# Side-chain changes at a nanobody's interface with a Cystobacterineae lipoprotein

The target is a putative lipoprotein from Cystobacterineae, or possibly one domain of it: MPTALSEPVRFPDSYDGSVRTEGAATRALAVAMNDFLPPGRSLKGENPPVARCLSRWETYDISILRATDDLFFIQFSPILARCGLDDSTIMDAGAEYAVDGQGRILAVH

The starting binder is a 120-residue nanobody: QVQLVESGGALVQPGGSLRLSCAASGFTLSGRSSSWYRQAPGKEREWVAAITGPIRLTSYEDSVKGRFTISRDDARNTVYLQMNSLKPEDTAVYYCARQDYYGGGGYLYWGQGTQVTVSS

Modelled complex:
């Protein structure tokens, strides 16, 4: 059952003090996210607790770096403790994406 | 420019096995999500299986679960589909696909396809 709020959502009177992000950087992030963990699919792996952990966005710290007007780097860094797993449980579970200014993925490391 | 070339399709008996290959040229498949689709005569292409990029999680259409296995060999820049316990309803042209994104939308690159026929 989807959770409904007990009261209607009230939007803020202003966004003063908000963190602002650049639209092109956000597009690059969205592209990388959709490639890294494609939405709408039941993802599985050989070790079910590990697969469940790595298939959740909450597991990851995400870094966005604009290198040039036409180049962004996106890093997905899993924090296994957020799933109750030991950091030594897996290796090489993160990724780095290079994405251009038009949203094309150039490379994945 | 990316090119995807499928191979390994053949005529097999029901219950048989085949392994399909999808070789990429141009830029690499390494670290990218990849998928297989199939199209039977007179039907629309349907998704069969996917493997995610670096962490290699997998997903399968219900009708092939337990029979088909997707895998990837980054050293050979190749994605595979191992098909066991083949049935006549698996007869189709199989396509390797990679989803790309542009301007926030997604679209699929397709190979030329490889024919799989399951018949007595």
């Amino acid at each position: 059952m989807p959770t409904a709020l007990s009261e209607p959502v009230r939007f803020p009177d202003s966004y003063d003090g908000s963190v602002r992000t650049e639209g092109a950087a956000t597009r690059a992030l969205a592209v990388a996210m959709n490639d890294f963990l494609p939405p709408g699919r039941s993802l599985k792996g050989e070790n079910p607790p590990v697969a469940r952990c790595l298939s959740r966005w909450e597991t990851y710290d995400i870094s966005i770096l604009r290198a040039t007007d036409d180049l962004f780097f996106i890093q997905f860094s899993p924090i296994l403790a957020r799933c109750g797993l030991d950091d030594s449980t897996i290796m090489d579970a993160g990724a780095e994406y290079a994405v251009d200014g038009q949203g094309r993925i150039l490379a994945v490391h | 420019q990316v090119q995807l070339v499928e191979s390994g399709g053949a005529l097999v008996q029901p219950g048989g096995s085949l392994r399909l290959s999808c070789a990429a040229s141009g830029f690499t498949l390494s670290g990218r999500s990849s998928s297989w689709y199939r199209q039977a005569p007179g039907k629309e292409r349907e998704w069969v299986a996917a493997i995610t990029g670096p962490i290699r999680l997998t997903s399968y259409e219900d009708s092939v679960k337990g029979r088909f296995t997707i895998s990837r060999d980054d050293a050979r820049n190749t994605v595979y589909l191992q098909m066991n316990s083949l049935k006549p309803e698996d007869t189709a042209v199989y396509y390797c696909a990679r989803q790309d994104y542009y301007g926030g939308g997604g679209y699929l690159y397709w190979g030329q396809g490889t024919q799989v026929t399951v018949s007595s």

The site includes the target's helical residues Val31, Asn34, Asp35, Phe36 and Leu54, a loop running through Pro38 and Lys44, and strand and loop residues between Ala93 and Val108. All three binder loops, CDR1, CDR2 and CDR3, reach this surface. All structures and binding outcomes here are computed, with none measured.

Numbering is sequential along each chain, with no antibody scheme, and residues belong to the binder unless marked as the target's. Each mutant is compared with its parent sequence, the best design so far.

## CDR1 and the surrounding contacts

Problem: Does binding get worse or better with S33N and P54Y together?

Solution: Much worse, the prediction says. In the parent sequence, Ser33 hydrogen-bonds to the backbone of target Asp35, and Pro54 rests against target Phe36 and Ala95. The mutant cannot be placed reliably on the target. Both replacements are larger and may crowd the interface, but their effects cannot be separated.

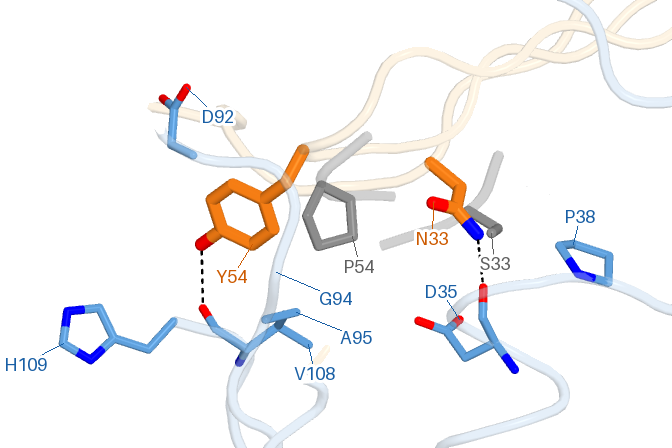
S33N and P54Y are shown with old side chains in gray, new ones in orange, and target residues, including Asp35, Pro38 and Ala95, in blue. The close-ups each come from a single predicted structure, whose polar contacts are dashed; only those that persist from model to model count as bonds in the text.

Problem: After G31V, how well does this binder bind?

Solution: Far less well than before, as modelled. Gly31 only grazes target Asp35, Tyr97 and Val108, yet with valine no dependable complex emerges. The loop may need glycine's small size or its backbone freedom.

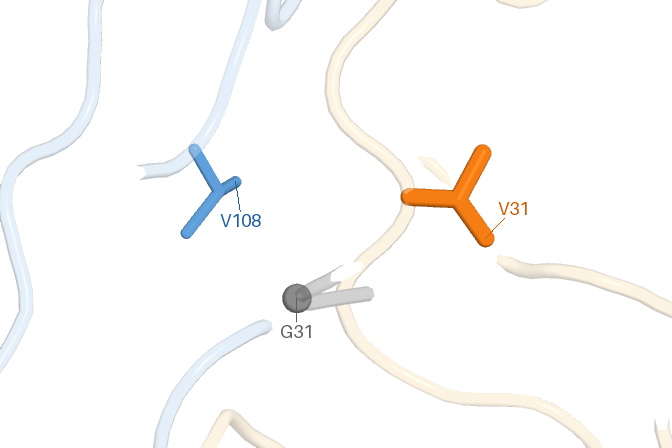
G31V is laid onto the parent's pose beside target Val108.

Problem: In which direction does R32Y shift affinity?

Solution: Downward; predicted affinity drops sharply. Arg32 forms a salt bridge with target Asp35 and lies against target Ile105 and Val108. Tyrosine offers a packing surface but no positive charge, which may be why the mutant finds no convincing fit.

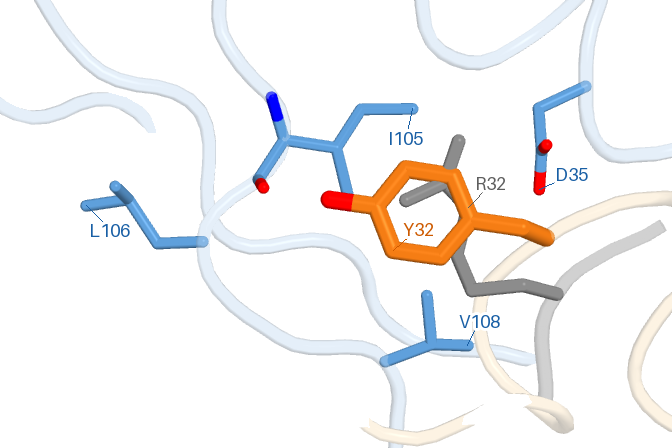
R32Y is overlaid on the parent's pose near target Asp35, Ile105 and Val108.

Problem: Is binding worse or better with Y101R?

Solution: It is expected to be much worse. Tyr101 in CDR3 sits against target Val31 and Asn34, whereas the mutant's placement is uncertain. A flexible, charged side chain probably covers this helical patch less well than an aromatic ring.

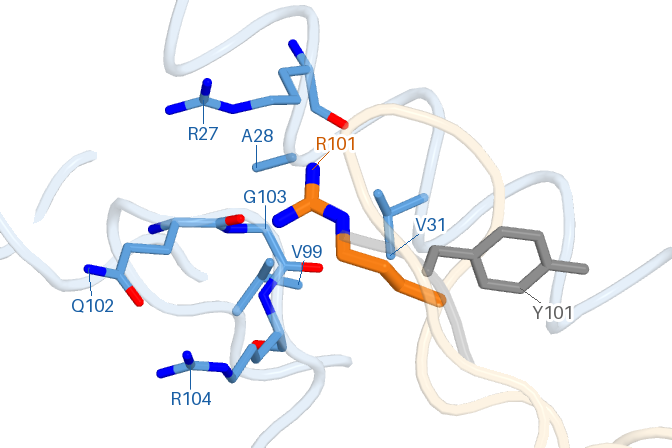
Y101R is laid onto the parent's pose near target Arg27, Val31 and Arg104.

Problem: How well does the binder bind after S33T and Y101R?

Solution: Far less well, by prediction. The Ser33 hydrogen bond and Tyr101 packing give way to an unreliable model of the complex. Since Y101R does similar harm alone, this says little about threonine at position 33.

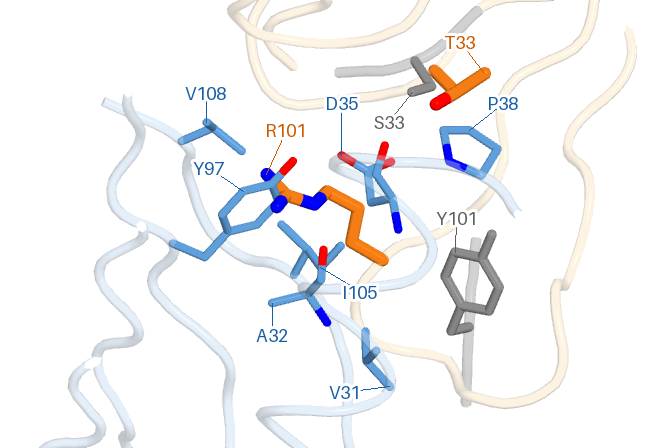
S33T and Y101R are overlaid on the parent's pose with target Val31, Asp35 and Pro38.

## The CDR2 tip and the other loops

Problem: Which way does I55L move affinity?

Solution: Upward; predicted affinity rises, and I55L joins the parent sequence. Leucine touches the same hydrophobic target residues as isoleucine, Phe36, Leu54 and Ala93, while Leu57 loses contact with target Ser55. Branching farther from the backbone may suit this patch, though the contacts alone do not explain the gain.

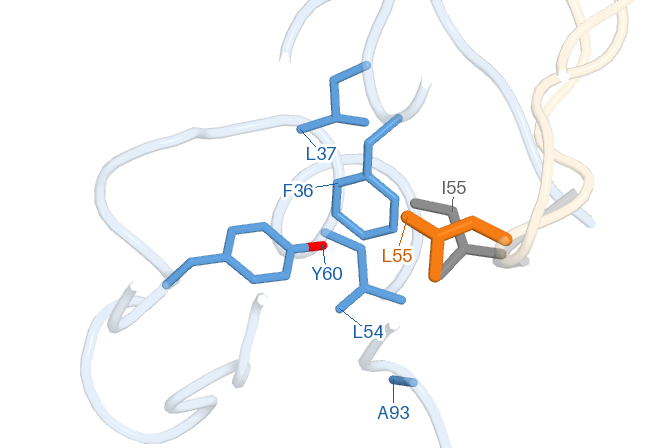
I55L appears among target Phe36, Leu54, Tyr60 and Ala93.

Problem: Do G31H and G53N make binding worse or better?

Solution: Much worse, as computed. Gly31 lies at the fringe of the interface, Gly53 makes no lasting target contact, and the mutant has no trustworthy bound arrangement. Lost room or flexibility would agree with G31V, but either change could be responsible.

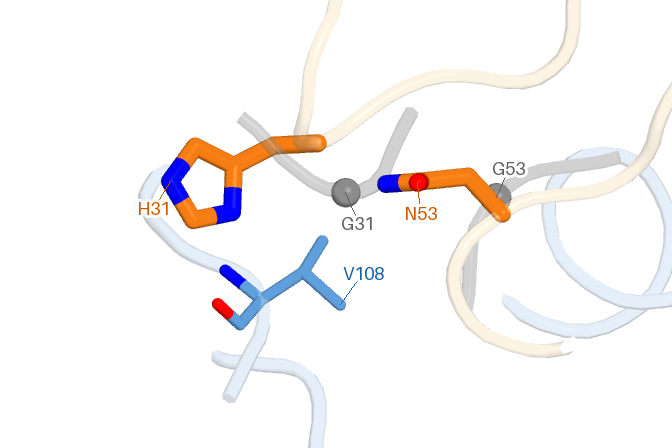
G31H and G53N are shown with target Val108.

Problem: After S33Q, how well does the nanobody bind?

Solution: Far less well, the model suggests. Serine reaches the backbone of target Asp35 with a very short side chain. Glutamine can also hydrogen-bond but is probably too long for this gap, and no clear binding position results.

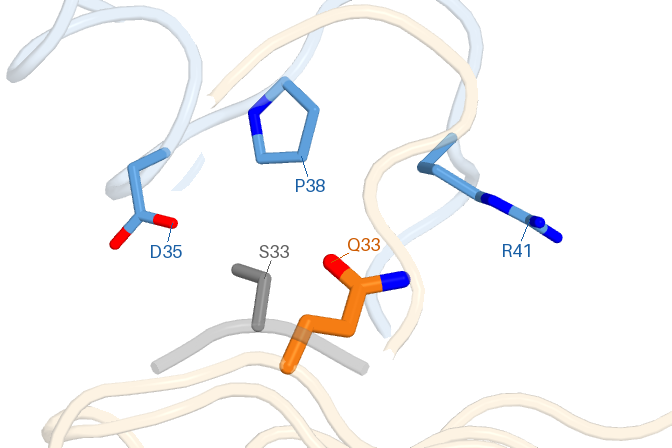
S33Q is shown near target Asp35, Pro38 and Arg41.

Problem: In which direction does Q99R shift affinity?

Solution: Steeply downward, by prediction. Gln99 in CDR3 has no consistent target contact, yet the mutant cannot be placed with confidence. Contacts do not explain this; an effect on loop shape is possible.

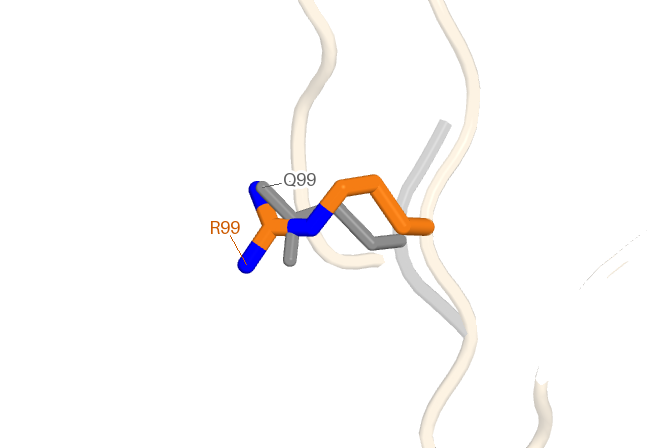
Q99R is laid onto the parent's pose, with no target residue close enough to draw.

Problem: With Leu55 in place, does R32Y make binding worse or better?

Solution: Again, predicted binding is much worse. The change removes the charge that pairs with target Asp35, and no reliable complex forms in the model. Leu55 evidently does not compensate.

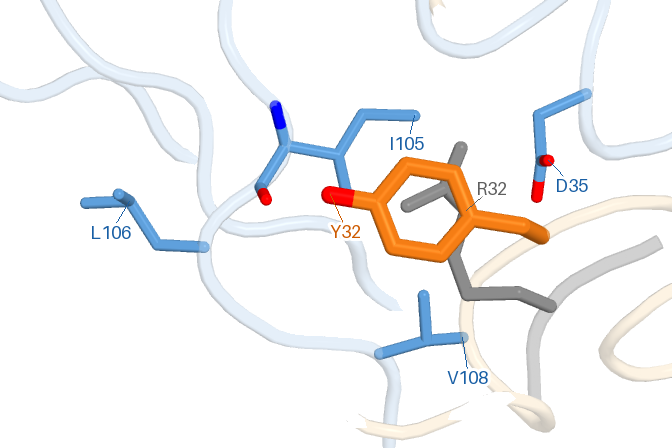
R32Y is overlaid on the parent's pose beside target Asp35, Ile105 and Val108.

Problem: How well does the binder bind after A50V and P54V?

Solution: Better than before, as modelled, and both changes are carried forward. Ala50 brushes target Arg41, while Val50 also lightly reaches target Pro38 and Leu43. Val54 keeps proline's contact with target Ala95 but here loses target Phe36. Leu57 regains target Ser55, Tyr101 loses a contact with target Ile105, and Gly103 loses its backbone hydrogen bond to target Gln102. Extra nonpolar surface at position 50 may help, but neither change can be credited alone.

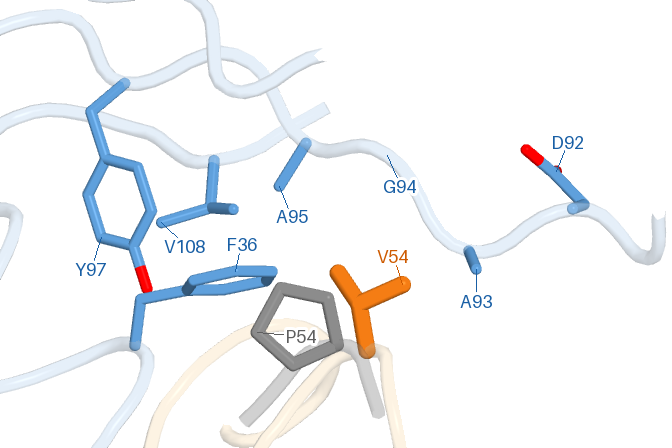
P54V is shown with target Phe36, Ala93, Gly94 and Ala95.

Problem: Which way does G106P shift affinity?

Solution: Neither way; predicted affinity is about unchanged, and the parent sequence stays. Neither glycine nor proline makes steady target contact at this CDR3 position, which seems to tolerate a stiffer backbone.

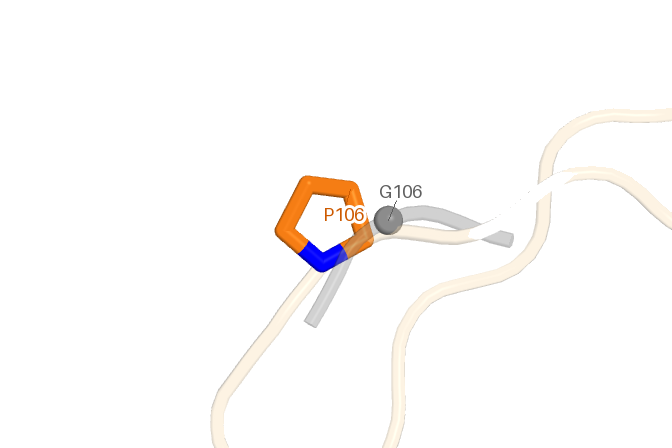
G106P is shown with no target residue near enough to draw.

Problem: Does binding get worse or better with V54S?

Solution: Neither, the prediction says, so Val54 remains. Serine trades packing against target Ala95 for a hydrogen bond to the backbone of target Gly94. The two interactions may be of similar worth.

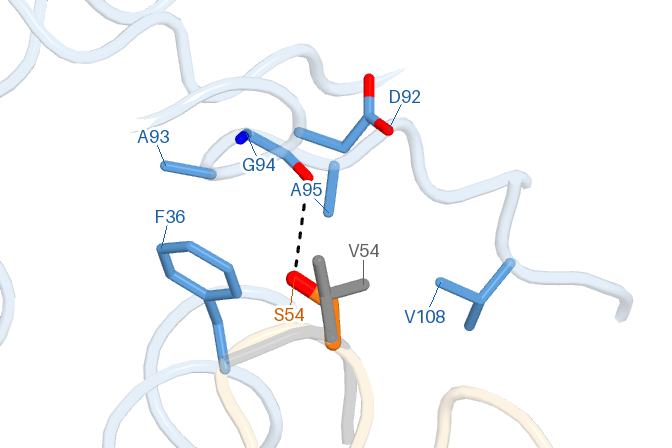
V54S appears beside target Phe36, Gly94 and Ala95.

## The end of CDR1

Problem: After S33K, how well does this binder bind?

Solution: It is predicted to bind far less well. Ser33 now nestles against target Asp35 and hydrogen-bonds with it, using both residues' backbones. With lysine, the binder's position becomes uncertain. A positive charge might seem apt near aspartate, but as with glutamine, there is probably too little room.

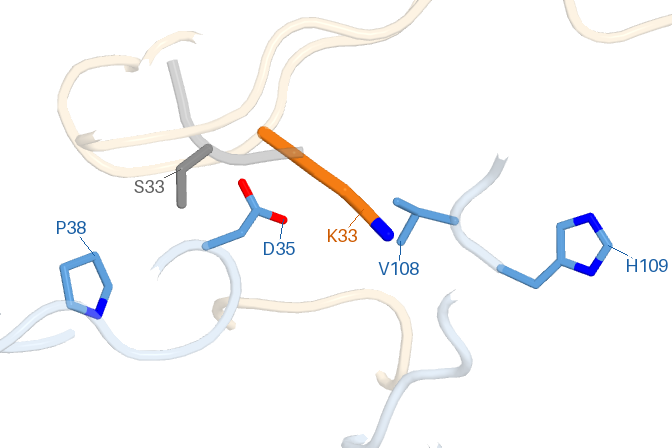
S33K is shown near target Asp35, Pro38 and Val108.

Problem: In which direction does S34M shift affinity?

Solution: Upward; computed affinity rises, and S34M enters the parent sequence. Neither serine nor methionine touches the target consistently, and Arg32 loses packing against target Asp35 and Val108 while keeping its salt bridge. The contacts do not account for the gain, although methionine might support the loop from within the nanobody.

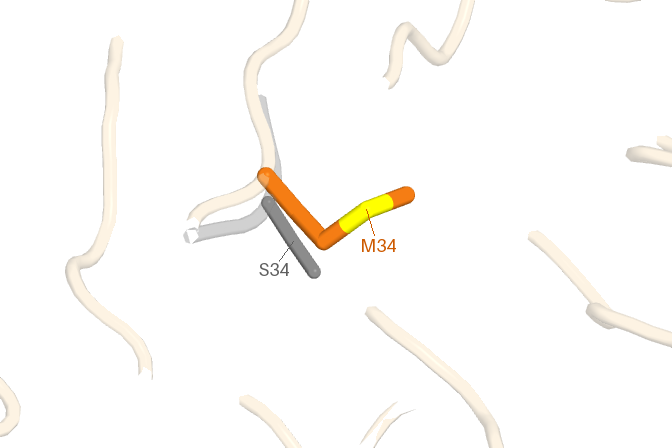
S34M is shown with no target residue within drawing range.

## The flanks of CDR2, with CDR3

Problem: Is binding worse or better with T52F and Y102Q?

Solution: Much worse, as computed. Phe52 keeps threonine's contacts with target Pro38 and Leu43 and adds target Leu37, but Gln102 loses tyrosine's packing against target Arg104. Ser33 and Val50 gain packing with target Pro38, Ser59 gains a hydrogen bond to the backbone of target Arg41, and Leu57 parts from target Lys44 and Ser55. The cost may lie in a displaced CDR2, the missing tyrosine ring, or both.

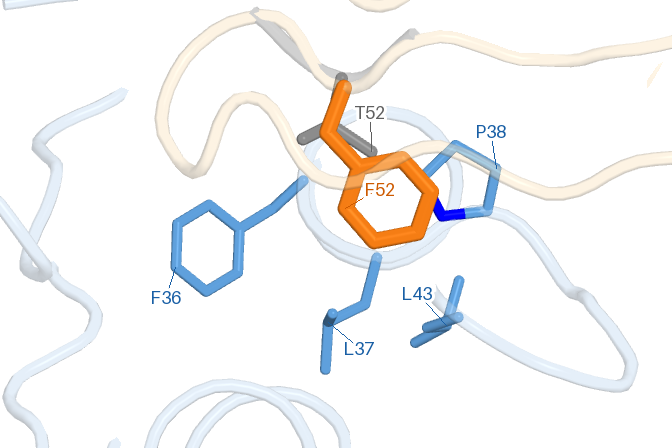
T52F is shown with target Phe36, Leu37, Pro38 and Leu43.

Problem: How well does the binder bind after T52F and L55Y?

Solution: Far less well, by prediction. Thr52 fits against target Pro38 and Leu43, and Leu55 against target Phe36, Leu54 and Ala93. With rings at both positions, no credible complex emerges. Overfilling is plausible, but neither change is tested alone.

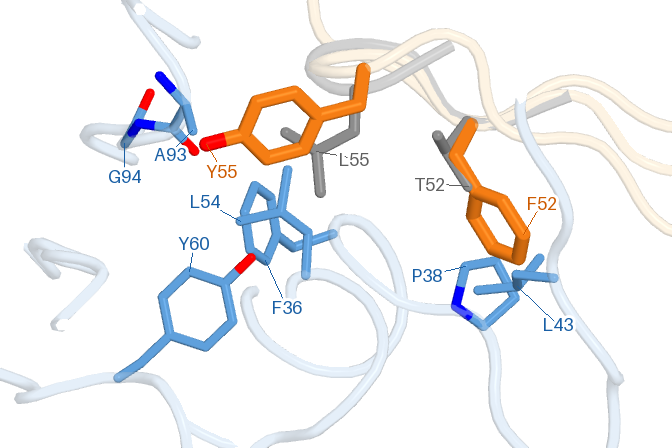
T52F and L55Y are laid onto the parent's pose among target Phe36, Pro38, Leu43 and Leu54.

Problem: Which way does V50L move affinity?

Solution: Neither way; expected affinity is about the same, and Val50 stays. Leucine settles against target Pro38, where valine only skims target Pro38, Arg41 and Leu43. There seems to be room for the larger side chain but little reward.

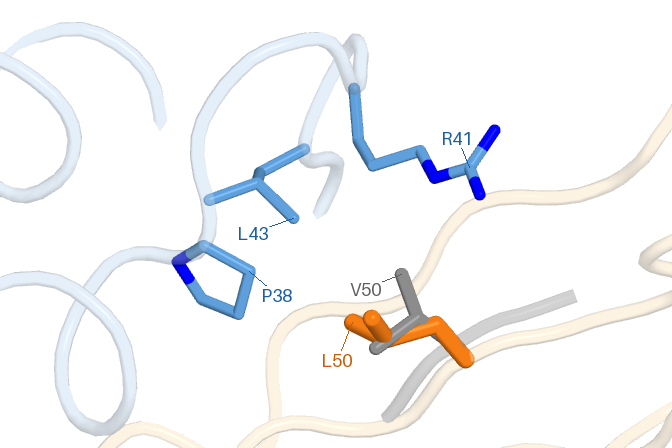
V50L appears beside target Pro38, Arg41 and Leu43.

Problem: Do T58Y and G103S make binding worse or better?

Solution: Neither, as modelled, and the pair is not kept. Tyr58 preserves the backbone hydrogen bond with target Lys44 and adds packing against target Lys44 and Gly45. Ser103 makes a backbone hydrogen bond with target Gln102, which glycine only brushes, and Tyr102 gains contact with target Gly103. More contacts need not mean better predicted binding.

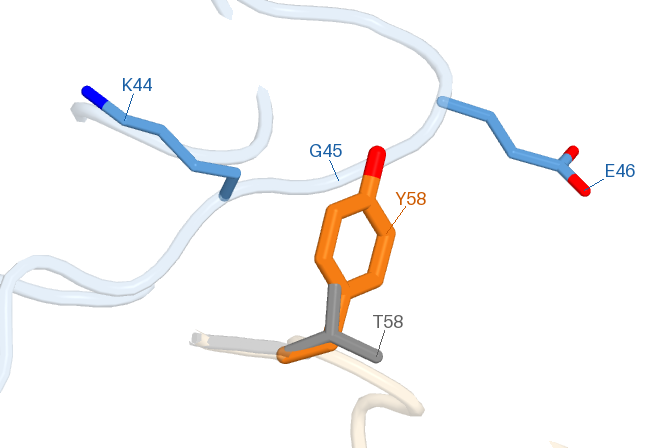
T58Y is shown with target Lys44, Gly45 and Glu46.

## The whole interface

The best design carries S34M, A50V, P54V and I55L. It is predicted to bind far better than the start, and its interface is modelled with confidence.

Its sequence is: QVQLVESGGALVQPGGSLRLSCAASGFTLSGRSMSWYRQAPGKEREWVAVITGVLRLTSYEDSVKGRFTISRDDARNTVYLQMNSLKPEDTAVYYCARQDYYGGGGYLYWGQGTQVTVSS

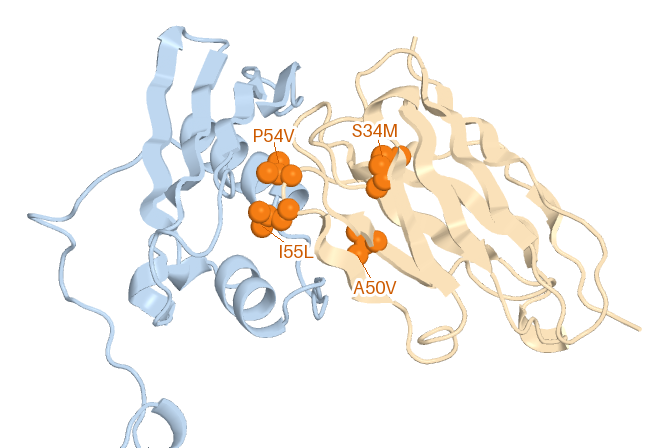
The final complex shows the target in pale blue and the binder in pale orange, with side chains that differ from the start as orange spheres.

The predictions favor a binder that holds target Asp35 with a positive Arg32 and a small, hydrogen-bonding Ser33. In CDR2, they favor leucine at 55 against target Phe36, Leu54 and Ala93, valine or serine at 54, and valine or leucine at 50. Thr52 and Leu57 cover the loop around target Leu43, while position 58 bonds to target Lys44 through its backbone. In CDR3, aromatic Tyr101 meets target Val31 and Asn34, and Tyr102 meets target Arg104. Methionine is preferred to serine at 34 despite making no steady target contact.

The predictions argue against long side chains at 33, valine at 31, tyrosine at 32, and arginine at 99 or 101. Aromatic rings at 52, 54 or 55 and the loss of Gly53 or Tyr102 also look risky, though that evidence comes only from paired changes.